# Fitting a minibinder to an S24 family peptidase

A phenylalanine sits amid a largely nonpolar strand near the end of the target, an S24 family peptidase from an unclassified Desulfovibrio. The binder is a 92-residue miniprotein. Every structure and outcome here is a computed estimate, and none has been measured.

Target sequence: MLGKYANNSNLVAIRSRGDSMDKIIPEGSIILIQKLLPFENVQNGDIVMYSFEDCWSIKEFIKKNDCVIFRPHSTNNSHKDNVYTFEDMENGMEVPKIIGKVVFYGVSL

Starting binder: MKEPKKYLFKNLESGKEYILTQLKDISEEEVEYIVAISKAFVDALENGIYKYTDVSKPEDKIYLKQLEDGNFLLTIVKKEDGVEKEYIIKEL

The two are predicted to dock like this:
């Protein structure tokens, strides 16, 4: 069967830079991200692309009662959780913006 | 606990092989998933395209055919010059 549809307006591709997720996504991978639709939420454990202070990052998303955590999975132990408390957001801290969920990654052989 | 699905892509002209690993289910029909993922992956890896799908940009034509052995033949016809590129896609 021949299919001609290839348009998925919610897919974005980036190349992985750095090693903050290299236990799951090898450095240099092409990362495929599905942007969140207005009605979608992320789940704990999802790997997400998020922005904060005009920078983008790929991390595991973890929401707790009082904060959200963006957690690295790296062989380099200098990478630490980024923790953003809801109290700080109420007090004027920029709210991290989740752009989308990582759905695939690809590497050349 | 669940092993991620993996797909082997082979560019039939160059012989280069790539592994695409699925980390999250996508809520579309499987065929449409394969076509969309294949296009985004090829665009990023071979053509350097890193973007949303944009309705204002002309698009390559993409054809997907299931082979007798259950693998897929992906054919991309480039809008710029009409050149066809072919890939074998195998679920591992």
């Amino acid at each position: 069967m021949l299919g001609k549809y290839a348009n998925n307006s919610n897919l974005v591709a980036i190349r992985s830079r750095g090693d903050s997720m290299d236990k799951i996504i090898p450095e240099g991978s092409i990362i495929l991200i599905q942007k969140l639709l207005p009605f979608e939420n992320v789940q704990n454990g999802d790997i997400v692309m998020y922005s904060f202070e005009d920078c983008w990052s790929i991390k595991e998303f973890i929401k707790k009662n009082d904060c959200v955590i963006f957690r690295p999975h790296s062989t380099n132990n200098s990478h630490k959780d980024n923790v953003y408390t809801f109290e700080d957001m109420e007090n004027g801290m920029e709210v991290p913006k989740i752009i989308g969920k990582v759905v695939f990654y690809g590497v050349s052989l | 606990m669940k092993e991620p699905k993996k797909y082997l892509f082979k560019n039939l002209e160059s012989g280069k092989e790539y592994i695409l690993t699925q980390l999250k289910d996508i809520s579309e029909e499987e065929v449409e998933y394969i076509v969309a993922i294949s296009k985004a992956f090829v665009d990023a890896l071979e053509n350097g395209i890193y973007k949303y799908t944009d309705v204002s940009k002309p698009e390559d034509k993409i054809y997907l055919k299931q082979l007798e052995d259950g693998n897929f033949l992906l054919t991309i016809v480039k809008k710029e010059d009409g050149v066809e590129k072919e890939y074998i896609i195998k679920e591992l």

Each candidate makes substitutions in the best design so far and is compared with it. Numbered residues belong to the binder unless marked as the target's. At the start, the only steady contact is between L8 and target L109.

## The helix and nearby loops and strands

Does E28→D with E32→M help or hurt predicted binding? Neither. Loop position 28 makes no lasting contact either way. As the binder shifts, the newly nonpolar helix residue M32 reaches target M1, G3 and Y5, without a net gain.

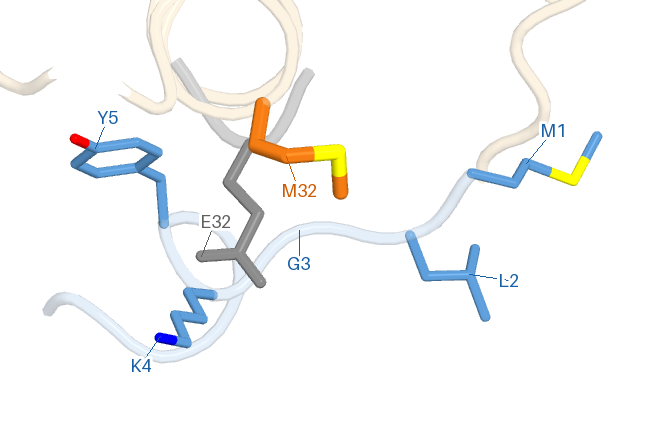
E32→M beside target M1 to Y5, with the old side chain gray, the new one orange and target residues blue. Here and below, any dashes link polar atoms that lie close in one sampled model; only those that persist from model to model count as bonds in the text.

With L12→K and A36→E, is the binder expected to become less sticky? No, about equally sticky. Loop position 12 stays out of contact, while helix residue E36 newly meets target A6 and N8. The binder moves and Y33 hydrogen-bonds to target Q34, to no overall advantage.

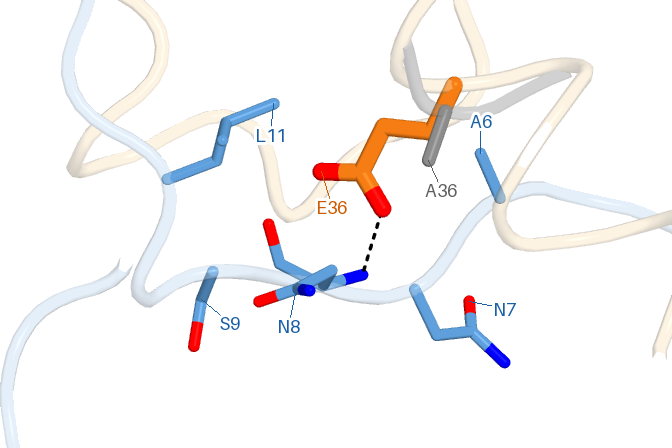
A36→E near target A6, N8 and L11.

Is a candidate with S38→I, V42→I and I49→E predicted to bind more tightly? No, more weakly. These helix and strand positions had no steady contacts, and now the binder cannot be placed with confidence, so the cause is unclear.

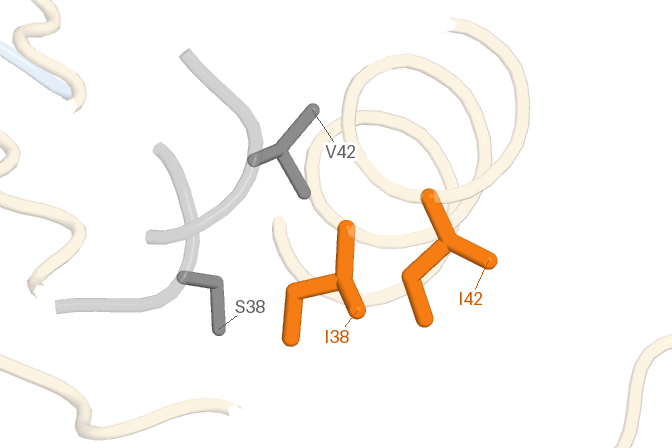
V42→I and S38→I laid onto the earlier pose, with no target residue close enough to draw.

Would I26→R, E28→Y and Y52→L weaken modelled binding? No, it stays about the same. All three positions gain neighbors in a shifted arrangement. Y28 hydrogen-bonds to target Q34, and L52 nestles against target V12, M49, W56 and I99. However, R26 approaches the equally positive target K101, which may offset those gains.

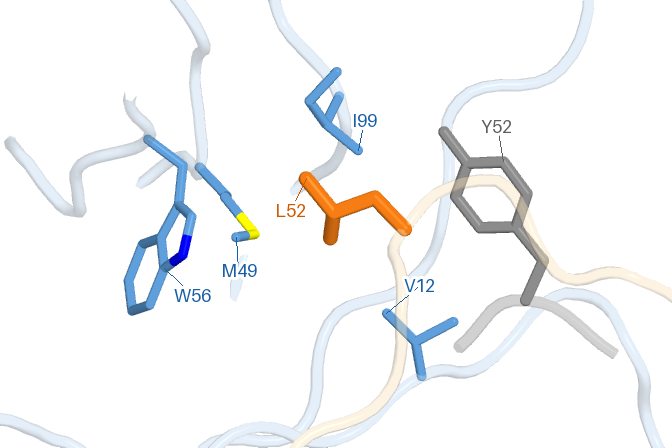
Y52→L near target V12, M49, W56 and I99, with the old binder laid onto the new pose.

Consider V35→I, K51→R and K65→V. Do they raise, lower or preserve predicted binding? They lower it. Neither the helix position nor the two strand positions held the target before, and the candidate's placement is too uncertain to explain the loss.

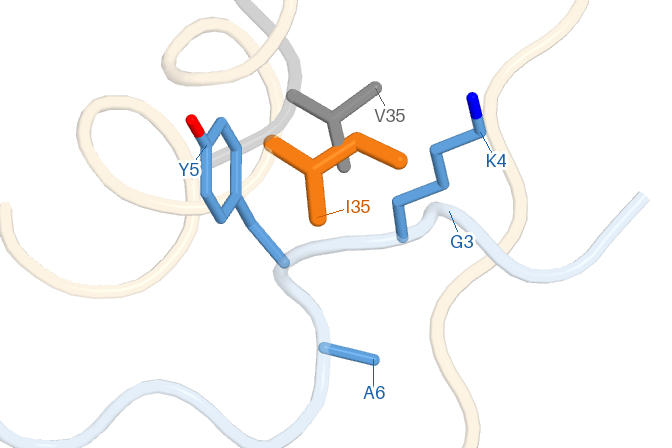
V35→I near target G3 to A6.

In which direction do Q22→F, Y50→F and Y63→Q push computed binding? Downward. These strand positions lose or rearrange polar groups, none of which had a steady target partner. No reliable complex emerges to show why.

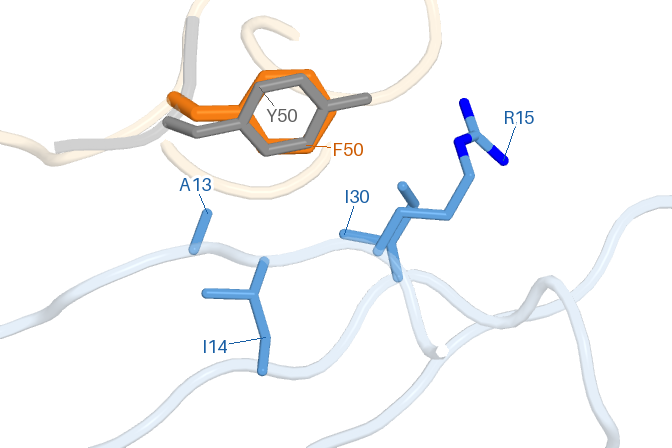
Y50→F near target A13, I14, R15 and I30.

Does Q22→L with F41→Y help or hurt in the prediction? It hurts. Strand position 22 turns nonpolar and helix position 41 gains a hydroxyl. Neither had a lasting contact, and the new binding arrangement is uncertain.

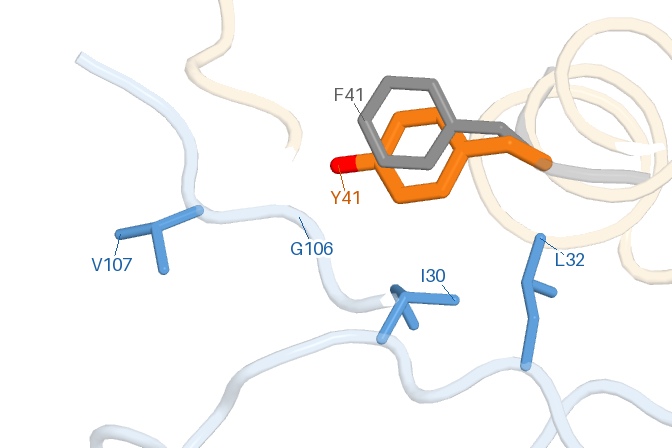
F41→Y near target I30, L32, G106 and V107.

Do L12→K, E28→D and I49→E make the modelled binder less sticky? No, far stickier, and this becomes the best design so far. Loop positions 12 and 28 remain out of contact, and strand residue E49 only grazes target A13. Yet the binder resettles, with F41 against target I30 and L32, and Y50 against target L11.

Replacing two greasy side chains with charges may discourage competing arrangements. But each substitution has already appeared in a candidate that made no gain, so the credit belongs to the combination.

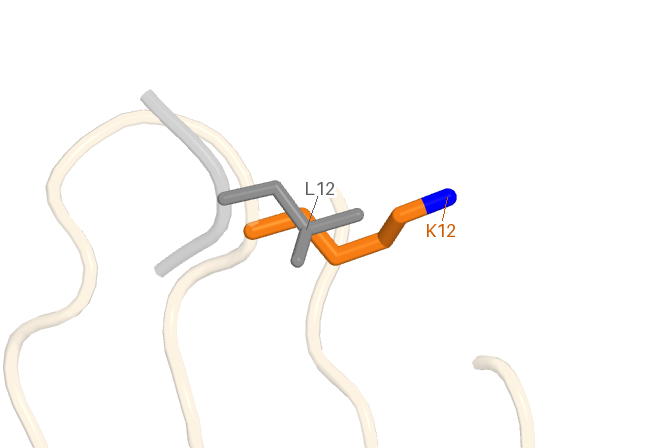
L12→K, with no target residue close enough to draw.

## The helix face

Is binding expected to tighten with A44→R and E59→D? No, it weakens greatly. The small helix residue A44 rested on target A13 and I30, whereas arginine holds neither. Loop position 59 loses a faint touch on target N7, and L20 leaves target F104. A long, charged side chain probably suits the nonpolar spot at 44 poorly.

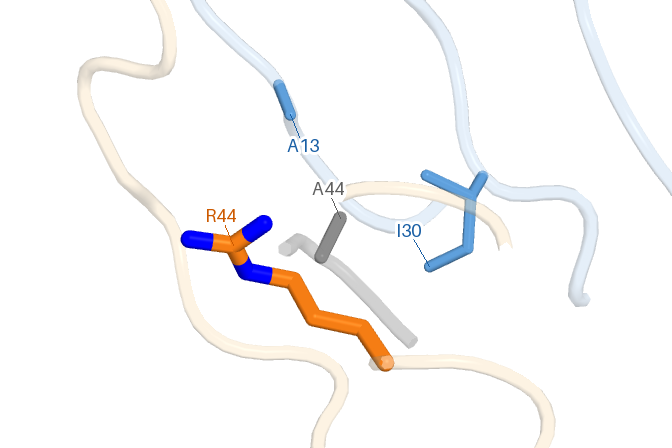
A44→R beside target A13 and I30.

Would A36→S, A40→I and K65→H bind less well in the prediction? Yes, less well. S36 trades glancing contacts for a hydrogen bond to the backbone of target A6, I40 adds target A13 to its contact with target L11, and H65 newly brushes the target's N terminus. Meanwhile, Y50 loses its backbone bond to target A13 and F41 leaves target L32. Extra bulk at 40 may push these neighbors away.

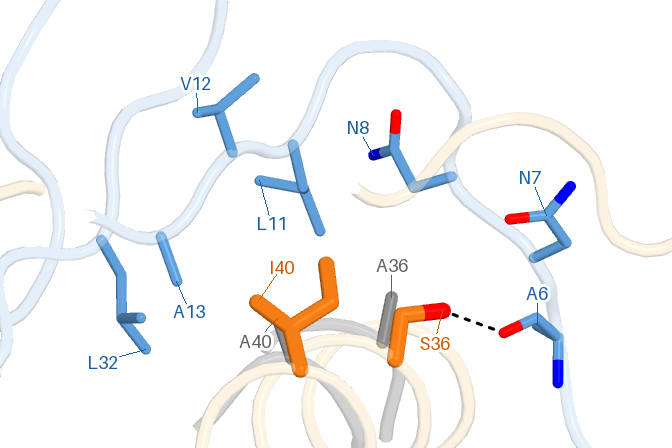
A40→I and A36→S near target A6, L11, A13 and L32.

## The pairing strand and the helix beside it

Consider T21→M and V31→L. Is computed binding raised, lowered or preserved? Raised, and both are carried forward in the best design so far. Like threonine, strand residue M21 lies against target Y105 and bonds to its backbone. Helix position 31 gives up target Y5, while L23 gains target V102. Flexible methionine may suit the aromatic ring, though neither substitution is tested alone.

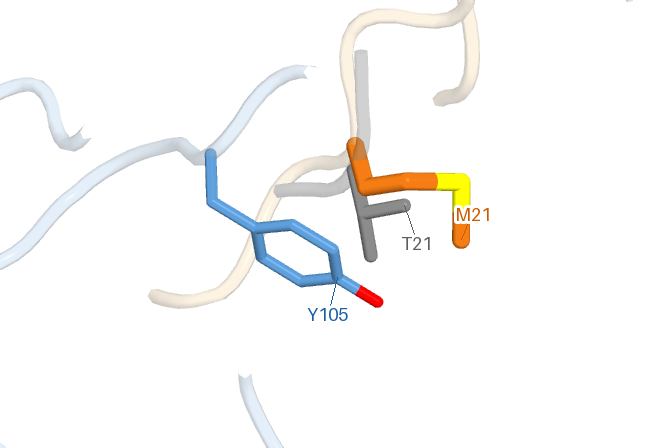
T21→M beside target Y105.

Which way do E17→K, L20→I and F41→V move predicted binding? Sharply downward. K17 keeps its hold on target L109, and I20 stays against target F104. But F41 spanned target I30, L32 and G106, and valine reaches none of them. Losing that large ring is the likeliest cause.

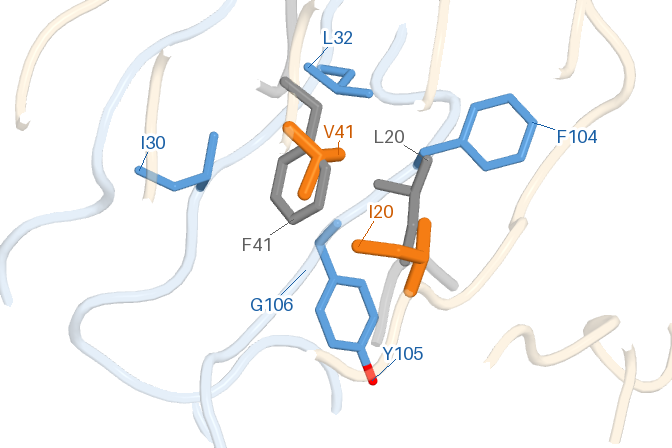
L20→I and F41→V near target I30, L32, F104 and G106.

Are Q22→K, E32→S and A44→N expected to help or hurt? They hurt badly. K22 retains target F104, and S32 merely swaps glancing contacts. N44 keeps target I30 but loses target A13, while Y50 lets go of target L11 and A13. A larger, polar group at 44 may unseat this corner.

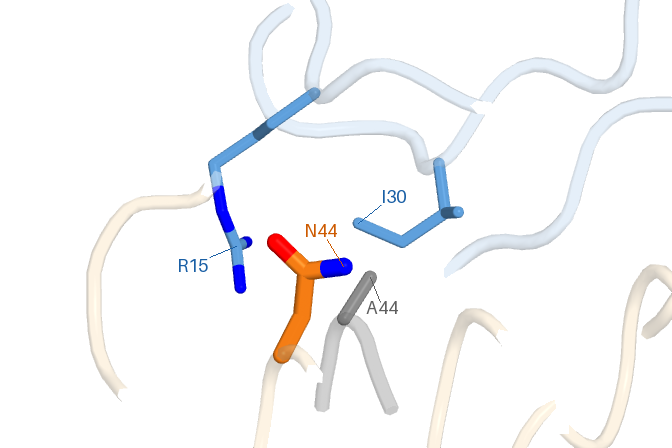
A44→N near target R15 and I30, with the old binder laid onto the new pose.

With Y33→S and A40→V, does the modelled binder become less sticky? Yes, much less. Serine loses the tyrosine's light contacts with target L11, Q34 and V103. V40 adds target A13, but A44 loses that same residue and F41 leaves target L32. As with isoleucine, branching at 40 may crowd the helix face, although the missing ring could also matter.

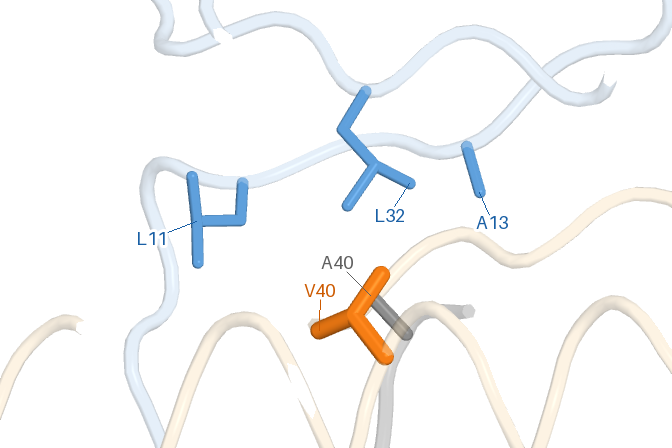
A40→V near target L11, A13 and L32.

## The loop and strands around the site

Do L23→E, I26→M and E49→Q give tighter predicted binding? No, far weaker. L23 lay among target I25, V102 and Y105 and bonded to the backbone of target V103, which I26 also touched. Both loop positions disengage, and the binder docks differently, with Q49 moving from near target A13 and I14 to target L109. A charge at 23 is probably costly among such nonpolar neighbors.

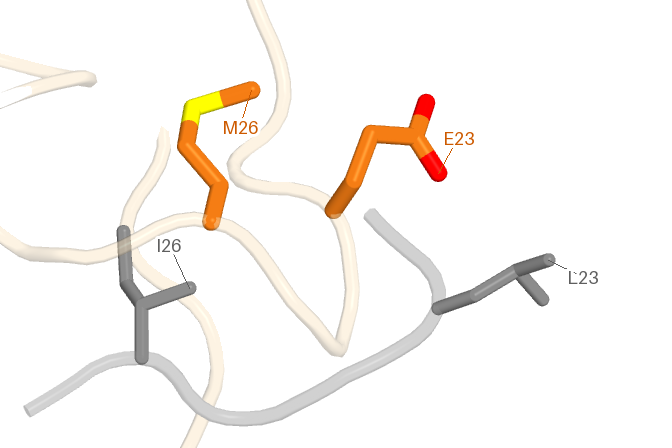
L23→E and I26→M, with the old binder laid onto the new pose and no target residue close enough to draw.

Would E17→L, M21→Q and A44→L be expected to bind less well? Yes, much less well. Positions 17 and 21 lose their backbone bonds and contacts with target L109 and Y105, respectively. L44 still meets target A13 and I30, but I37 and Y50 leave target L11. Leucine's bulk may displace the binder, or glutamine may suit the target's tyrosine poorly.

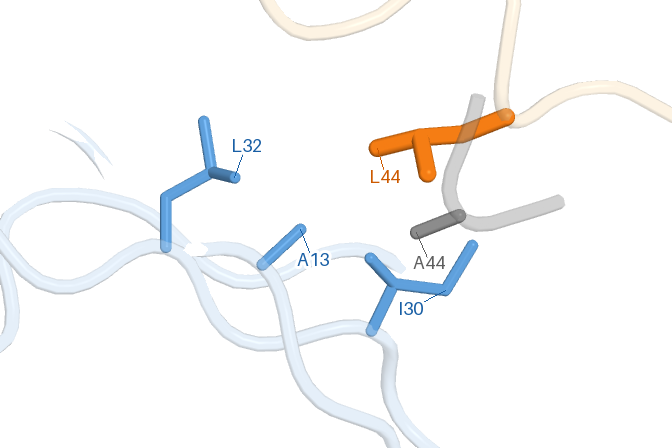
A44→L near target A13, I30 and L32.

Consider I26→R and Y50→F. Do they raise, lower or preserve modelled binding? They lower it greatly. R26 abandons target V103 and only skims target Q34. F50 keeps target A13 and gains target I14, but loses target L11 and the backbone bond to target A13. That bond does not use tyrosine's hydroxyl, so its loss suggests a repositioned strand.

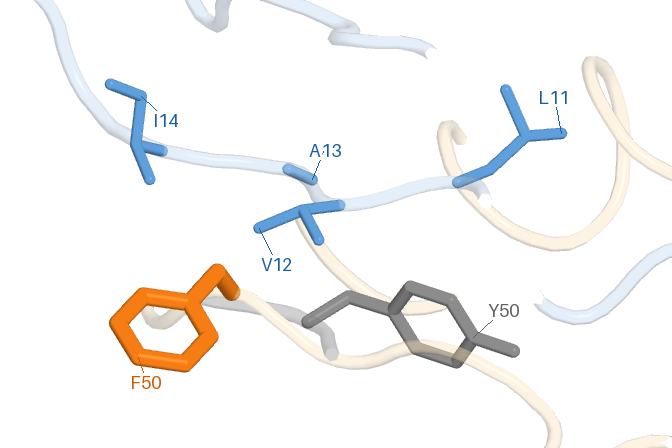
Y50→F near target L11 to I14.

In which direction do E17→L and Y33→K push predicted binding? Downward. L17 preserves both the contact and the backbone bond with target L109, while K33 loses the tyrosine's light contacts. The binder slides, parting I37 from target L11 and F41 from target L32. Since serine at 33 also accompanied a loss, the ring may help seat the helix.

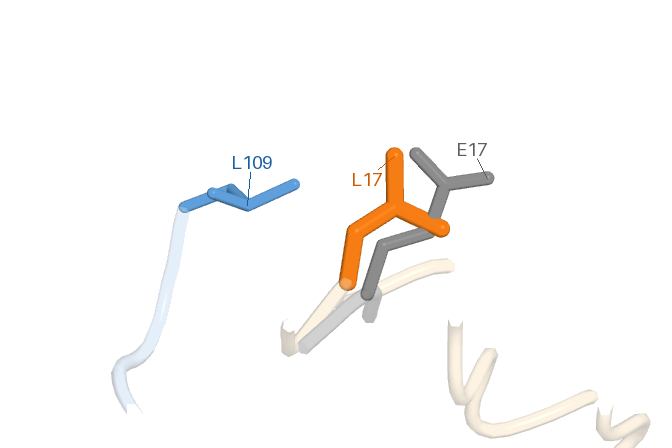
E17→L beside target L109.

## The whole interface

The best design overall carries L12→K, T21→M, E28→D, V31→L and I49→E. It has a confidently modelled interface and is predicted to bind far better than the start.

Final binder: MKEPKKYLFKNKESGKEYILMQLKDISDEELEYIVAISKAFVDALENGEYKYTDVSKPEDKIYLKQLEDGNFLLTIVKKEDGVEKEYIIKEL

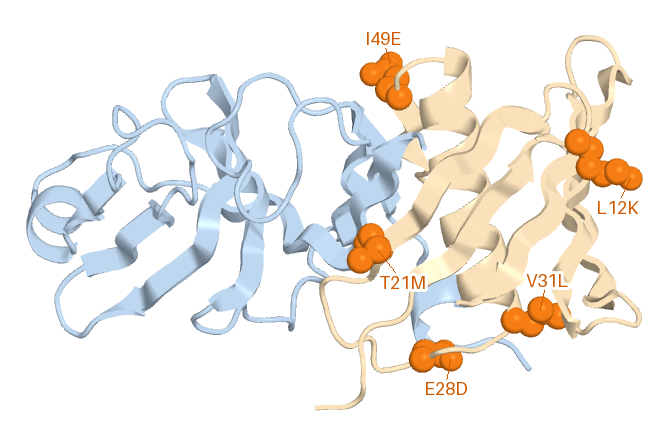
The final complex, with the target pale blue, the binder pale orange and side chains that differ from the start as orange spheres.

The predictions favor a binder that pairs with the target's last strand. The backbones of E17, I19 and M21 bond to target L109, V107 and Y105, and those of L23 and K24 to target V103. K24 adds a salt bridge to target D46, while Y7, L20 and Q22 gather around target F104. Nonpolar side chains suit positions 21, 23 and 26.

On the helix, they favor I37 against target L11, L32 and F104, a large phenylalanine at 41 over target I30 and L32, small alanines at 40 and 44, and tyrosine at 33. Y50 holds the far edge through target L11 and the backbone of target A13.

They disfavor charge at 23, extra bulk at 40 or 44, and shrinking 33 or 41, though these lessons all come from combined substitutions. A new contact is worth little in these predictions if it displaces those already holding the strand and helix.